Target, 6,7-dimethyl-8-ribityllumazine synthase from Verrucomicrobiota: MSSAQPIRPRMVGKATFSFALVASQYNQEYVQGLVTHAHQELNELEPGCTATLVWAPGAFEIPLLAKLVAEKKKYNAILALGVVLQGATAHADLIGRAVTDSLQRISLEYSVPVINEVLLLQNEDQARQRCLELELNRGIEAARAAVSSARTVREIVSKL

Starting minibinder, 88 residues: NEEERRRRRRLLEEIIRLARRLMREYGELDLRDLRKLLRRAERIRRRNDVDNEEELENIYENVKFLGELYKVMYERLRRRRRRRRRRR

Backbone model:
Amino acid sequence: MSSAQPIRPRMVGKATFSFALVASQYNQEYVQGLVTHAHQELNELEPGCTATLVWAPGAFEIPLLAKLVAEKKKYNAILALGVVLQGATAHADLIGRAVTDSLQRISLEYSVPVINEVLLLQNEDQARQRCLELELNRGIEAARAAVSSARTVREIVSKL
Amino acid sequence: NEEERRRRRRLLEEIIRLARRLMREYGELDLRDLRKLLRRAERIRRRNDVDNEEELENIYENVKFLGELYKVMYERLRRRRRRRRRRR
């Protein structure tokens, strides 16, 4: 007697994207806007993605936390989100350069896209425009860059 | 199989419990995104349609994400209220 028919192969799940948002607590009203808009746009572009939110005490600490996140090797892109208002001008530029250099080094060291949206903004009007309003929203732009970069890395790695 | 369905139903109940707890704890905040997630989970429960594990996991991760966001937003709101009371 014939004991079995072939079992139809099951499709085992598709790979989804995972993102990490590392966000500064300074100027939190505007950073909350960046986080909210980035999160919504990530879900629009990649339904089914997951996102993890990590709060940094300030923009200067973002690279350390981004490094810890990258070391987990589970995220397809990291979004660094912050707002520095240039009213305390001498230190704002220094913070921006240090953060940018550190995030680029982390991206190369761990082979993971790091999207830098630690914004150096002149005033609260600009912060409102870039963080809260839709037309020129840097959180939305960060999400689009993160998805584009994650897709590109995955495609390239699969071919190498 | 039946064991995996039971696990997914337990996950669904945890999602709903967590979302409702966040609604209670952070009721002073703008909770529109959380309400949407809760309504999605409640619809799944009403239809007893827990077969889509990816959807359940997506809802759960988004509820946890919002919980982390609300925690910080709520502490900021409390600090501002304490400063205003001291100035009076």

The target site comprised a helical face, including Gln28, Glu29, Gln32, Val35, Thr36, His39, Gln40 and Asn43, together with strand residues Leu21, Thr50 to Leu53 and Trp55, and the loop at Gly48 and Cys49. The binder lay against it mainly through its third helix. Every structure and outcome described here was computed, not measured.

The first candidate made the binder substitutions p.Glu61Asp + p.Phe65Tyr. Glu61 had rested on target Thr50, and Phe65 had sat among target Leu21, Val35, His39 and Ala51 to Leu53. It ranked far lower than the starting design and could not be placed reliably. Burying a hydroxyl or shortening residue 61 could each have been costly.

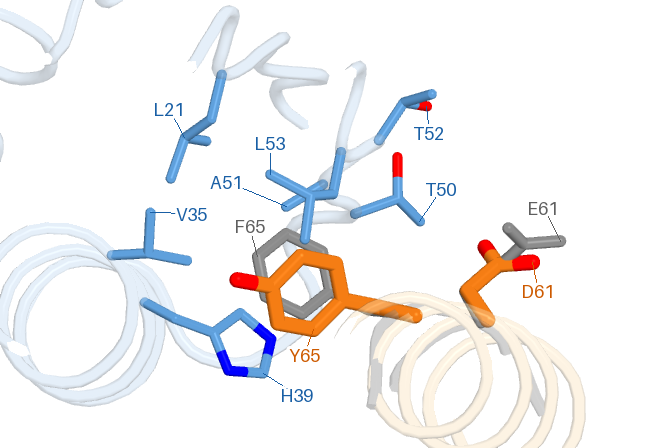
p.Glu61Asp + p.Phe65Tyr overlaid on the earlier pose near target Val35, His39 and Thr50, with old side chains gray, new ones orange and target residues blue. In every panel, a dashed line is a polar contact in that particular model; the description keeps to bonds found in a majority of the models.

In p.Asn52Asp + p.Arg76Glu, loop residue Asn52 had lacked a steady contact, while Arg76 had formed a salt bridge with target Glu29. The pair came out ahead in the prediction and became the current lead. Asp52 found no steady partner and Glu76 only grazed target Gln28 and Gln32, so the contacts did not explain the gain.

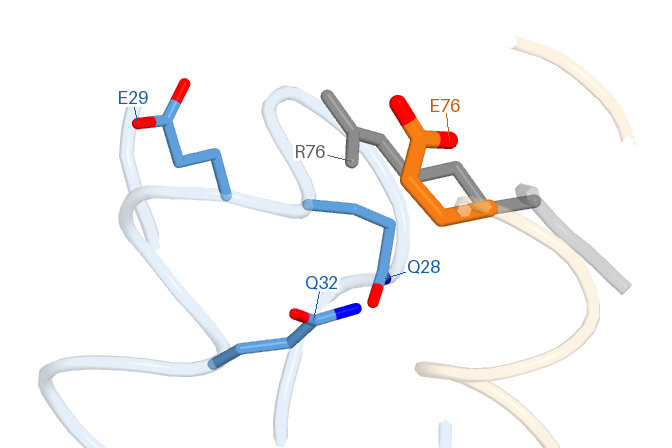
p.Arg76Glu beside target Gln28, Glu29 and Gln32.

Next came p.Asn58Thr + p.Glu61Arg. Asn58 had hydrogen-bonded to the backbone of target Gly48 and Cys49, and Glu61 had lain against target Thr50. The predicted loss was large, and the binding position became uncertain. Either branching beside the target loop or the charge reversal might have been responsible.

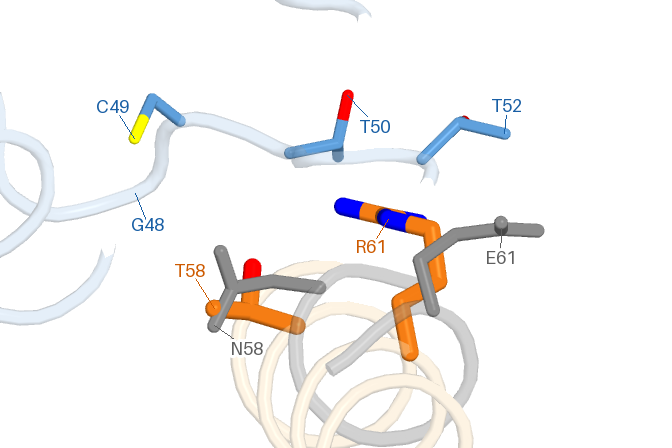
p.Asn58Thr + p.Glu61Arg near target Gly48, Cys49, Thr50 and Thr52.

The candidate p.Phe65Met + p.Glu68Asp replaced the ring between the target's helix and strands, along with a glutamate that touched target Leu53 and made a backbone hydrogen bond with Trp55. By the model it was far less likely to bind, and no dependable arrangement emerged. Flexible methionine may have filled the ring's space poorly, though the shorter aspartate could also have mattered.

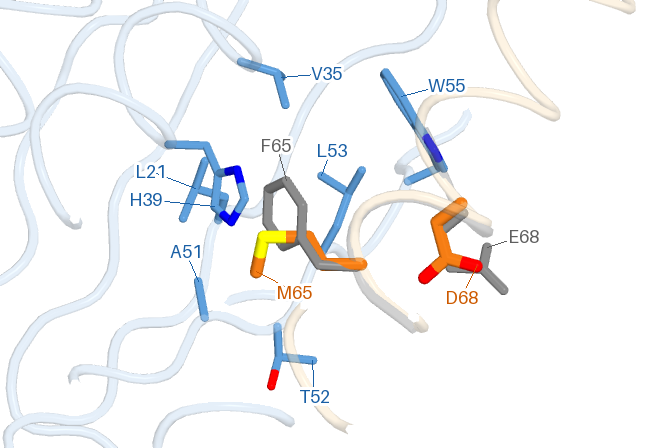
p.Phe65Met + p.Glu68Asp overlaid on the earlier pose near target His39, Leu53 and Trp55.

The single substitution p.Met73Tyr changed a residue resting on target Gln32. Predicted binding was weaker. Tyrosine still met Gln32, but binder Leu66 lost contact with target His39, suggesting that the bulky ring shifted the helix.

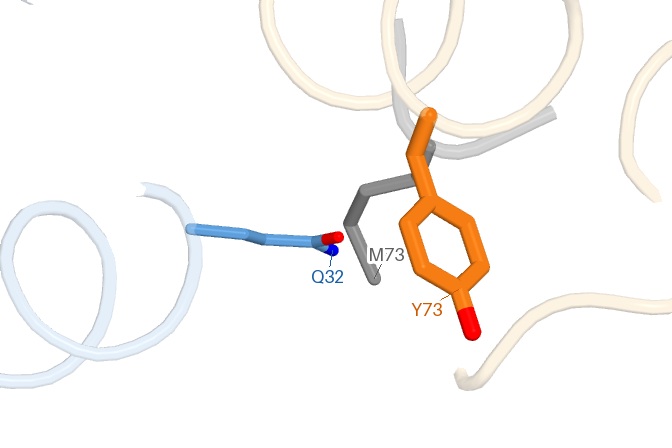
p.Met73Tyr beside target Gln32.

With p.Leu69Pro + p.Val72Thr, two hydrophobic residues changed: Leu69 had contacted target Val35 and Leu53, and Val72 had contacted target Gln28 and Trp55. This candidate fell far behind in the prediction, without a trustworthy placement. Proline probably disrupted the helix, and threonine made a hydrophobic contact point more polar.

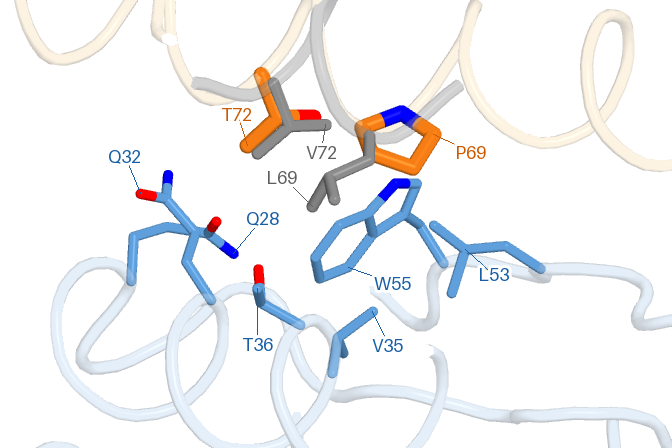
p.Leu69Pro + p.Val72Thr overlaid on the earlier pose near target Gln28, Val35, Leu53 and Trp55.

In p.Asp33Asn + p.Glu68Trp, Asp33 of the second helix had hydrogen-bonded to target Gln40, and Glu68 had bordered target Leu53 and Trp55. The result ranked far lower, its position on the target unresolved. Tryptophan may have crowded the strand, or neutralizing residue 33 may have weakened its hydrogen bond.

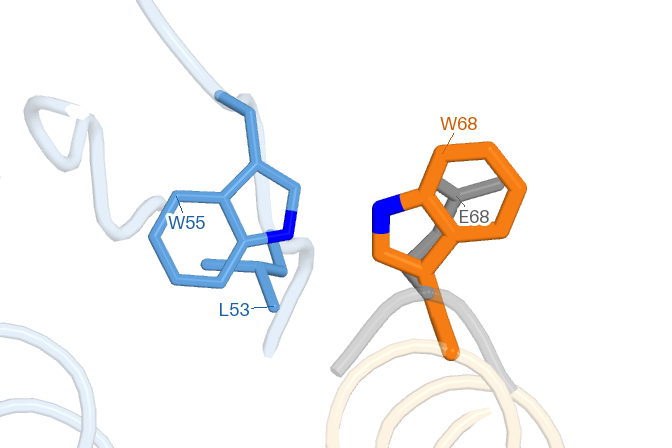
p.Glu68Trp beside target Leu53 and Trp55.

The substitution p.Glu76Leu replaced the glutamate that skimmed target Gln28 and Gln32. It brought a predicted gain and became the current lead. Leu76 settled against target Glu29, and binder Leu69 reached target Thr36, although binder Glu68 drew back from target Leu53. Leucine probably covered the nonpolar stem of Glu29 without placing a like charge nearby.

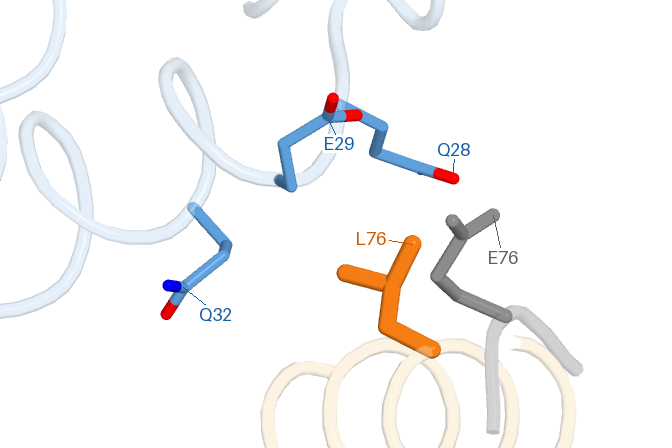
p.Glu76Leu beside target Gln28, Glu29 and Gln32.

The pair p.Glu54Ala + p.Asn58Ser changed a glutamate with no steady contact and the asparagine bonded to the backbone of target Gly48 and Cys49. It came out far ahead in the prediction and was carried forward. Ser58 kept those hydrogen bonds, while Ala54 brushed target Gly13 and Lys14. Smaller side chains may have let this end of the helix sit closer, but neither substitution was tested alone.

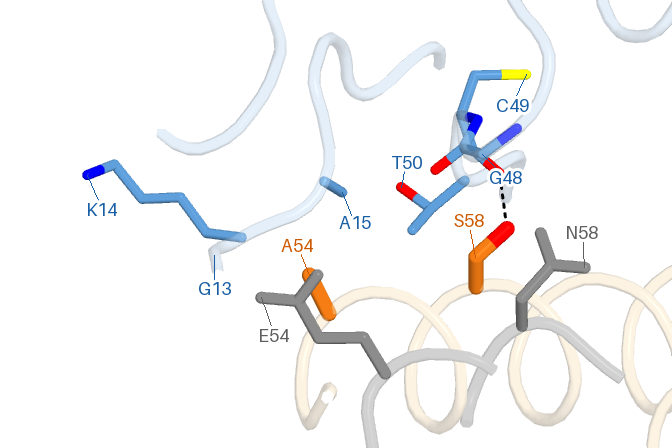
p.Glu54Ala + p.Asn58Ser near target Gly13, Lys14, Gly48 and Cys49.

On its own, p.Glu61Ile altered the residue lying against target Thr50. Predicted binding was much weaker. Isoleucine still touched Thr50, so the contacts offered little explanation. Glutamate's combination of length, flexibility and charge may have suited this strand.

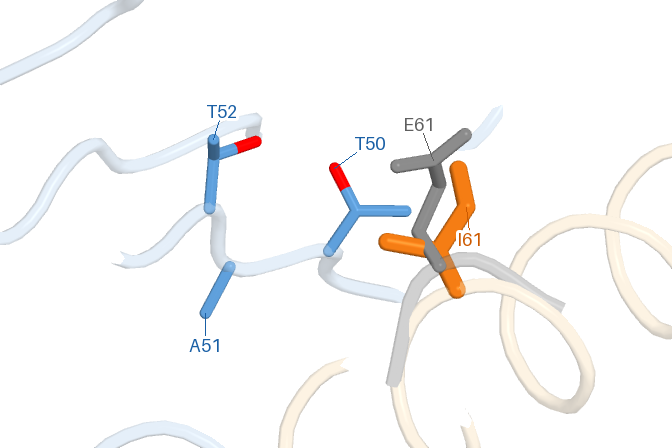
p.Glu61Ile beside target Thr50, Ala51 and Thr52.

The candidate p.Glu53Arg + p.Leu76Asn changed a glutamate without a steady partner and the leucine against target Glu29. It ranked lower than the current lead. Arg53 found no partner either, and Asn76 only skimmed target Gln28 and Gln32, while binder Met73 moved onto Gln32. Losing the leucine contact was a plausible cause, though the charge reversal could have contributed.

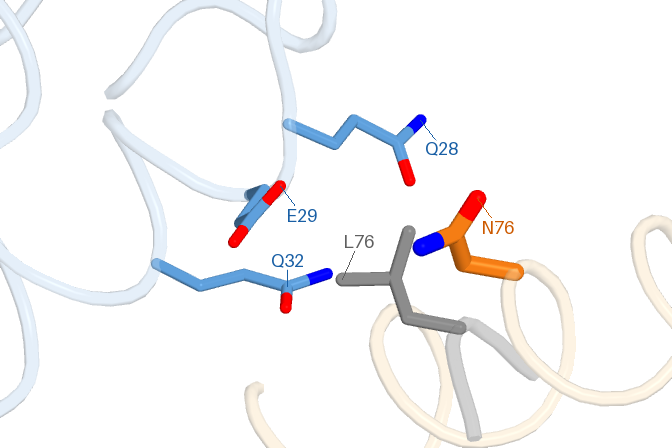
p.Leu76Asn near target Gln28, Glu29 and Gln32.

In p.Glu55Gln + p.Glu68Met, Glu55 had made no steady contact, and Glu68 by then only lightly touched target Leu53 and Trp55. The prediction was essentially unchanged, so the current lead stayed. Gln55 remained unengaged, and Met68 lay against target Leu53, a hydrophobic contact that apparently added little.

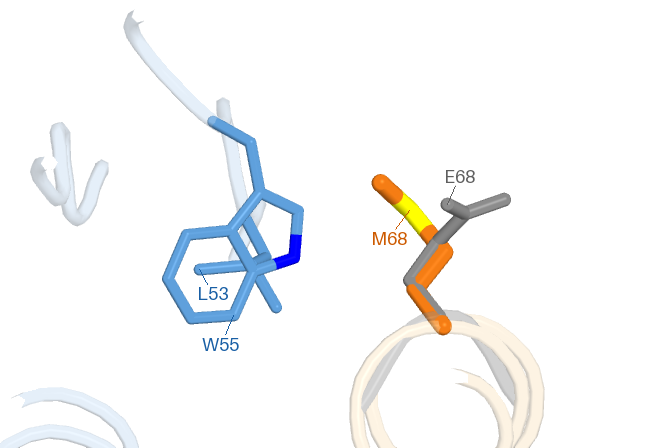
p.Glu68Met beside target Leu53 and Trp55.

The substitution p.Phe65Ile exchanged the ring that spanned target Leu21, Val35, His39 and Ala51 to Leu53. The predicted loss was large. Isoleucine kept His39 and the strand but missed Leu21 and Val35. Neighboring contacts shifted too, with binder Val72 leaving target Trp55 and meeting Gln32. Hydrophobicity alone seemed insufficient without the ring's reach and shape.

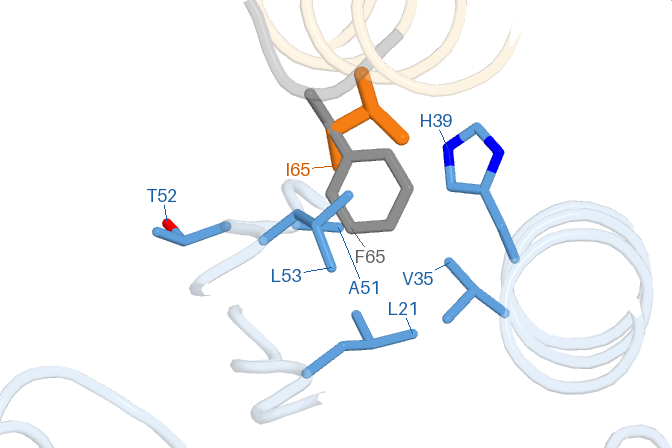
p.Phe65Ile among target Leu21, Val35, His39 and Leu53.

Then p.Ser58Val + p.Leu76Arg replaced the serine bonded to the backbone of target Gly48 and Cys49, and the leucine against target Glu29. By the model, binding became far less likely. Val58 touched Gly48 but could not hydrogen-bond through its side chain, while Arg76 restored the salt bridge to Glu29. The lost backbone bonds probably mattered, although arginine had also ranked below other residues at 76.

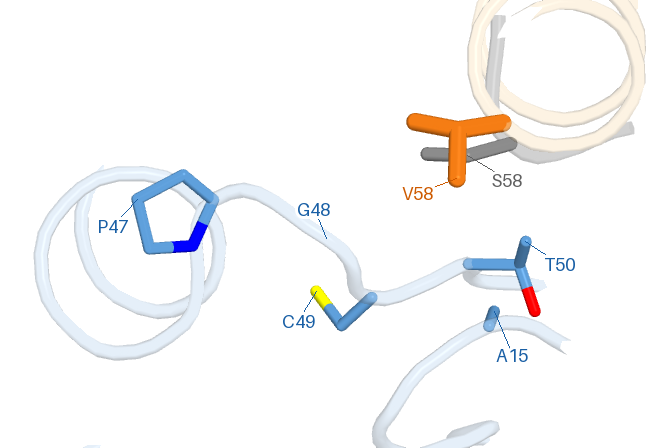
p.Ser58Val beside target Pro47, Gly48 and Cys49.

Both substitutions in p.Gly27Pro + p.Asp52Asn fell in binder loops, where Gly27 had no steady contact and Asp52 grazed target Met11 and Gly13. The candidate ranked about level and was not kept. Neither new residue held a contact, suggesting that these positions contributed little at this stage.

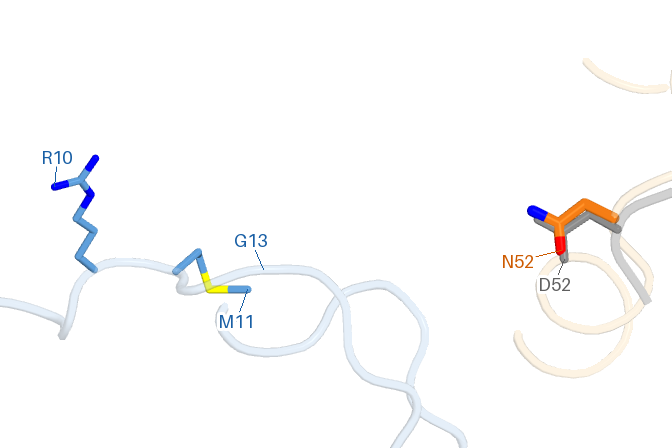
p.Asp52Asn near target Arg10, Met11 and Gly13.

In p.Leu37Phe + p.Met73Gln, Leu37 of the second helix had lacked a steady contact, and Met73 had only brushed target Gln32 and Thr36. Predicted binding was stronger, making this the current lead. Gln73 hydrogen-bonded to both residues, and Phe37 lightly touched target His39 and Asn43. An amide plausibly suited that polar patch, though the pair shared the credit.

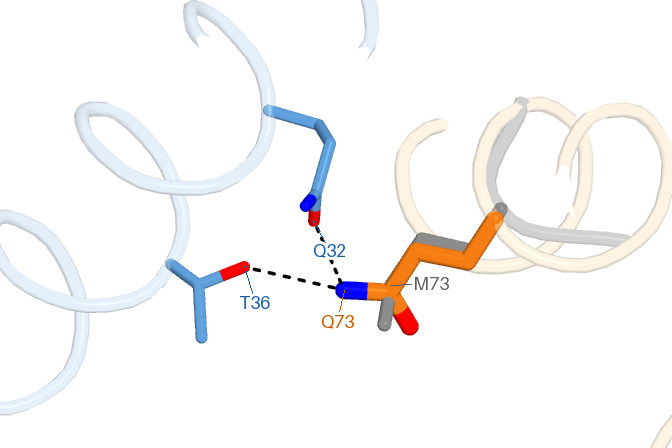
p.Met73Gln beside target Gln32 and Thr36.

The candidate p.Asp33Asn + p.Phe65Gln changed the aspartate bonded to target Gln40 and the ring between target helix and strands. It ranked far lower. Asn33 touched Gln40 without the hydrogen bond, and Gln65 retained only target Leu53, bonding to its backbone. Binder Ser58, Glu61 and Asn62 also lost contacts, suggesting that the interface had loosened broadly.

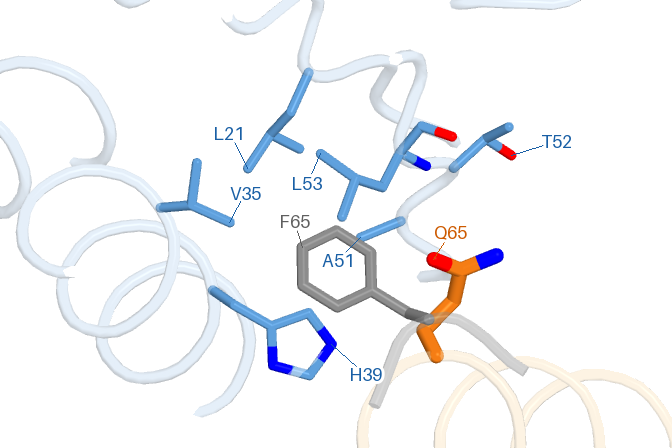
p.Phe65Gln near target Leu21, Val35, His39 and Leu53.

The pair p.Phe65Ser + p.Gln73Glu replaced the same ring and the amide bonded to target Gln32 and Thr36. It finished far behind in the prediction. Ser65 hydrogen-bonded to the backbone of target Ala51 and Leu53, while Glu73 merely grazed Gln32. New polar contacts elsewhere, including a salt bridge from binder Lys36 to target Glu44, apparently could not replace the ring's packing and the amide's bonds.

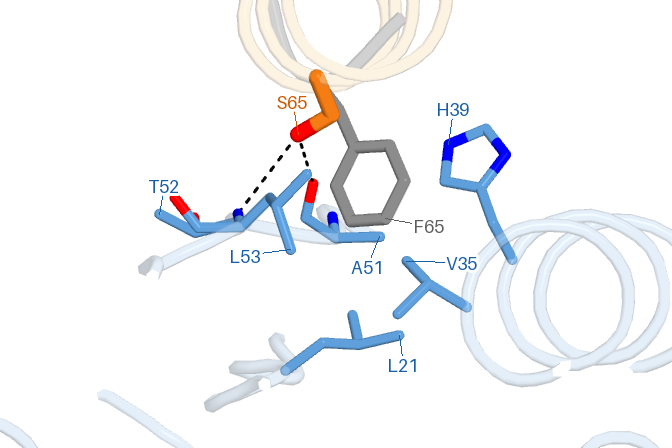
p.Phe65Ser near target Val35, His39, Ala51 and Leu53.

The best design overall carried p.Leu37Phe + p.Asn52Asp + p.Glu54Ala + p.Asn58Ser + p.Met73Gln + p.Arg76Leu. It ranked far higher than the start, with a confidently predicted interface in which Asp52 now formed a salt bridge with target Arg10.

Final sequence: NEEERRRRRRLLEEIIRLARRLMREYGELDLRDLRKFLRRAERIRRRNDVDDEAELESIYENVKFLGELYKVQYELLRRRRRRRRRRR

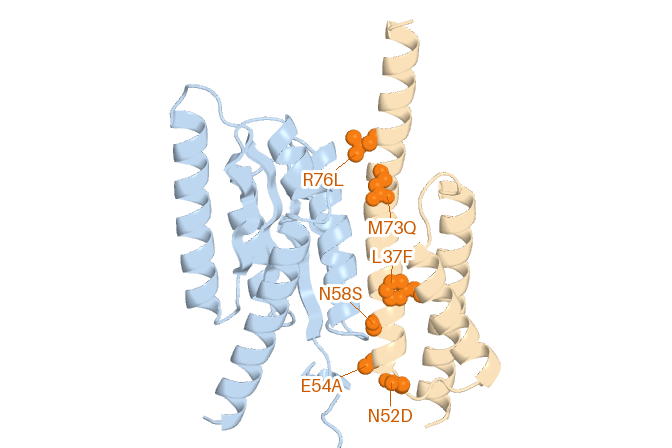
The final complex, with the target pale blue, the binder pale orange and side chains differing from the start as orange spheres.

The predictions favored a helix anchored by phenylalanine at binder position 65, filling the space between target Leu21, Val35, His39 and Leu53. Every candidate that replaced it fell far behind, as did all those replacing Glu61 beside target Thr50. Isoleucine alone was enough to cause the loss at either position.

Around that anchor, the favored design kept hydrophobic Leu66, Leu69 and Val72 along the target surface, and leucine at 76 against target Glu29. Its polar residues had specific target partners: small Ser58 with the Gly48 and Cys49 backbone, Asn62 with His39 and Asn43, Gln73 with Gln32 and Thr36, and Asp33 with Gln40. The predictions disfavored tyrosine at 73 and, on evidence from paired substitutions only, branched residues at 58, aspartate or tryptophan at 68, and proline within the contact helix. Extra salt bridges did not rescue candidates that gave up packing or backbone hydrogen bonds.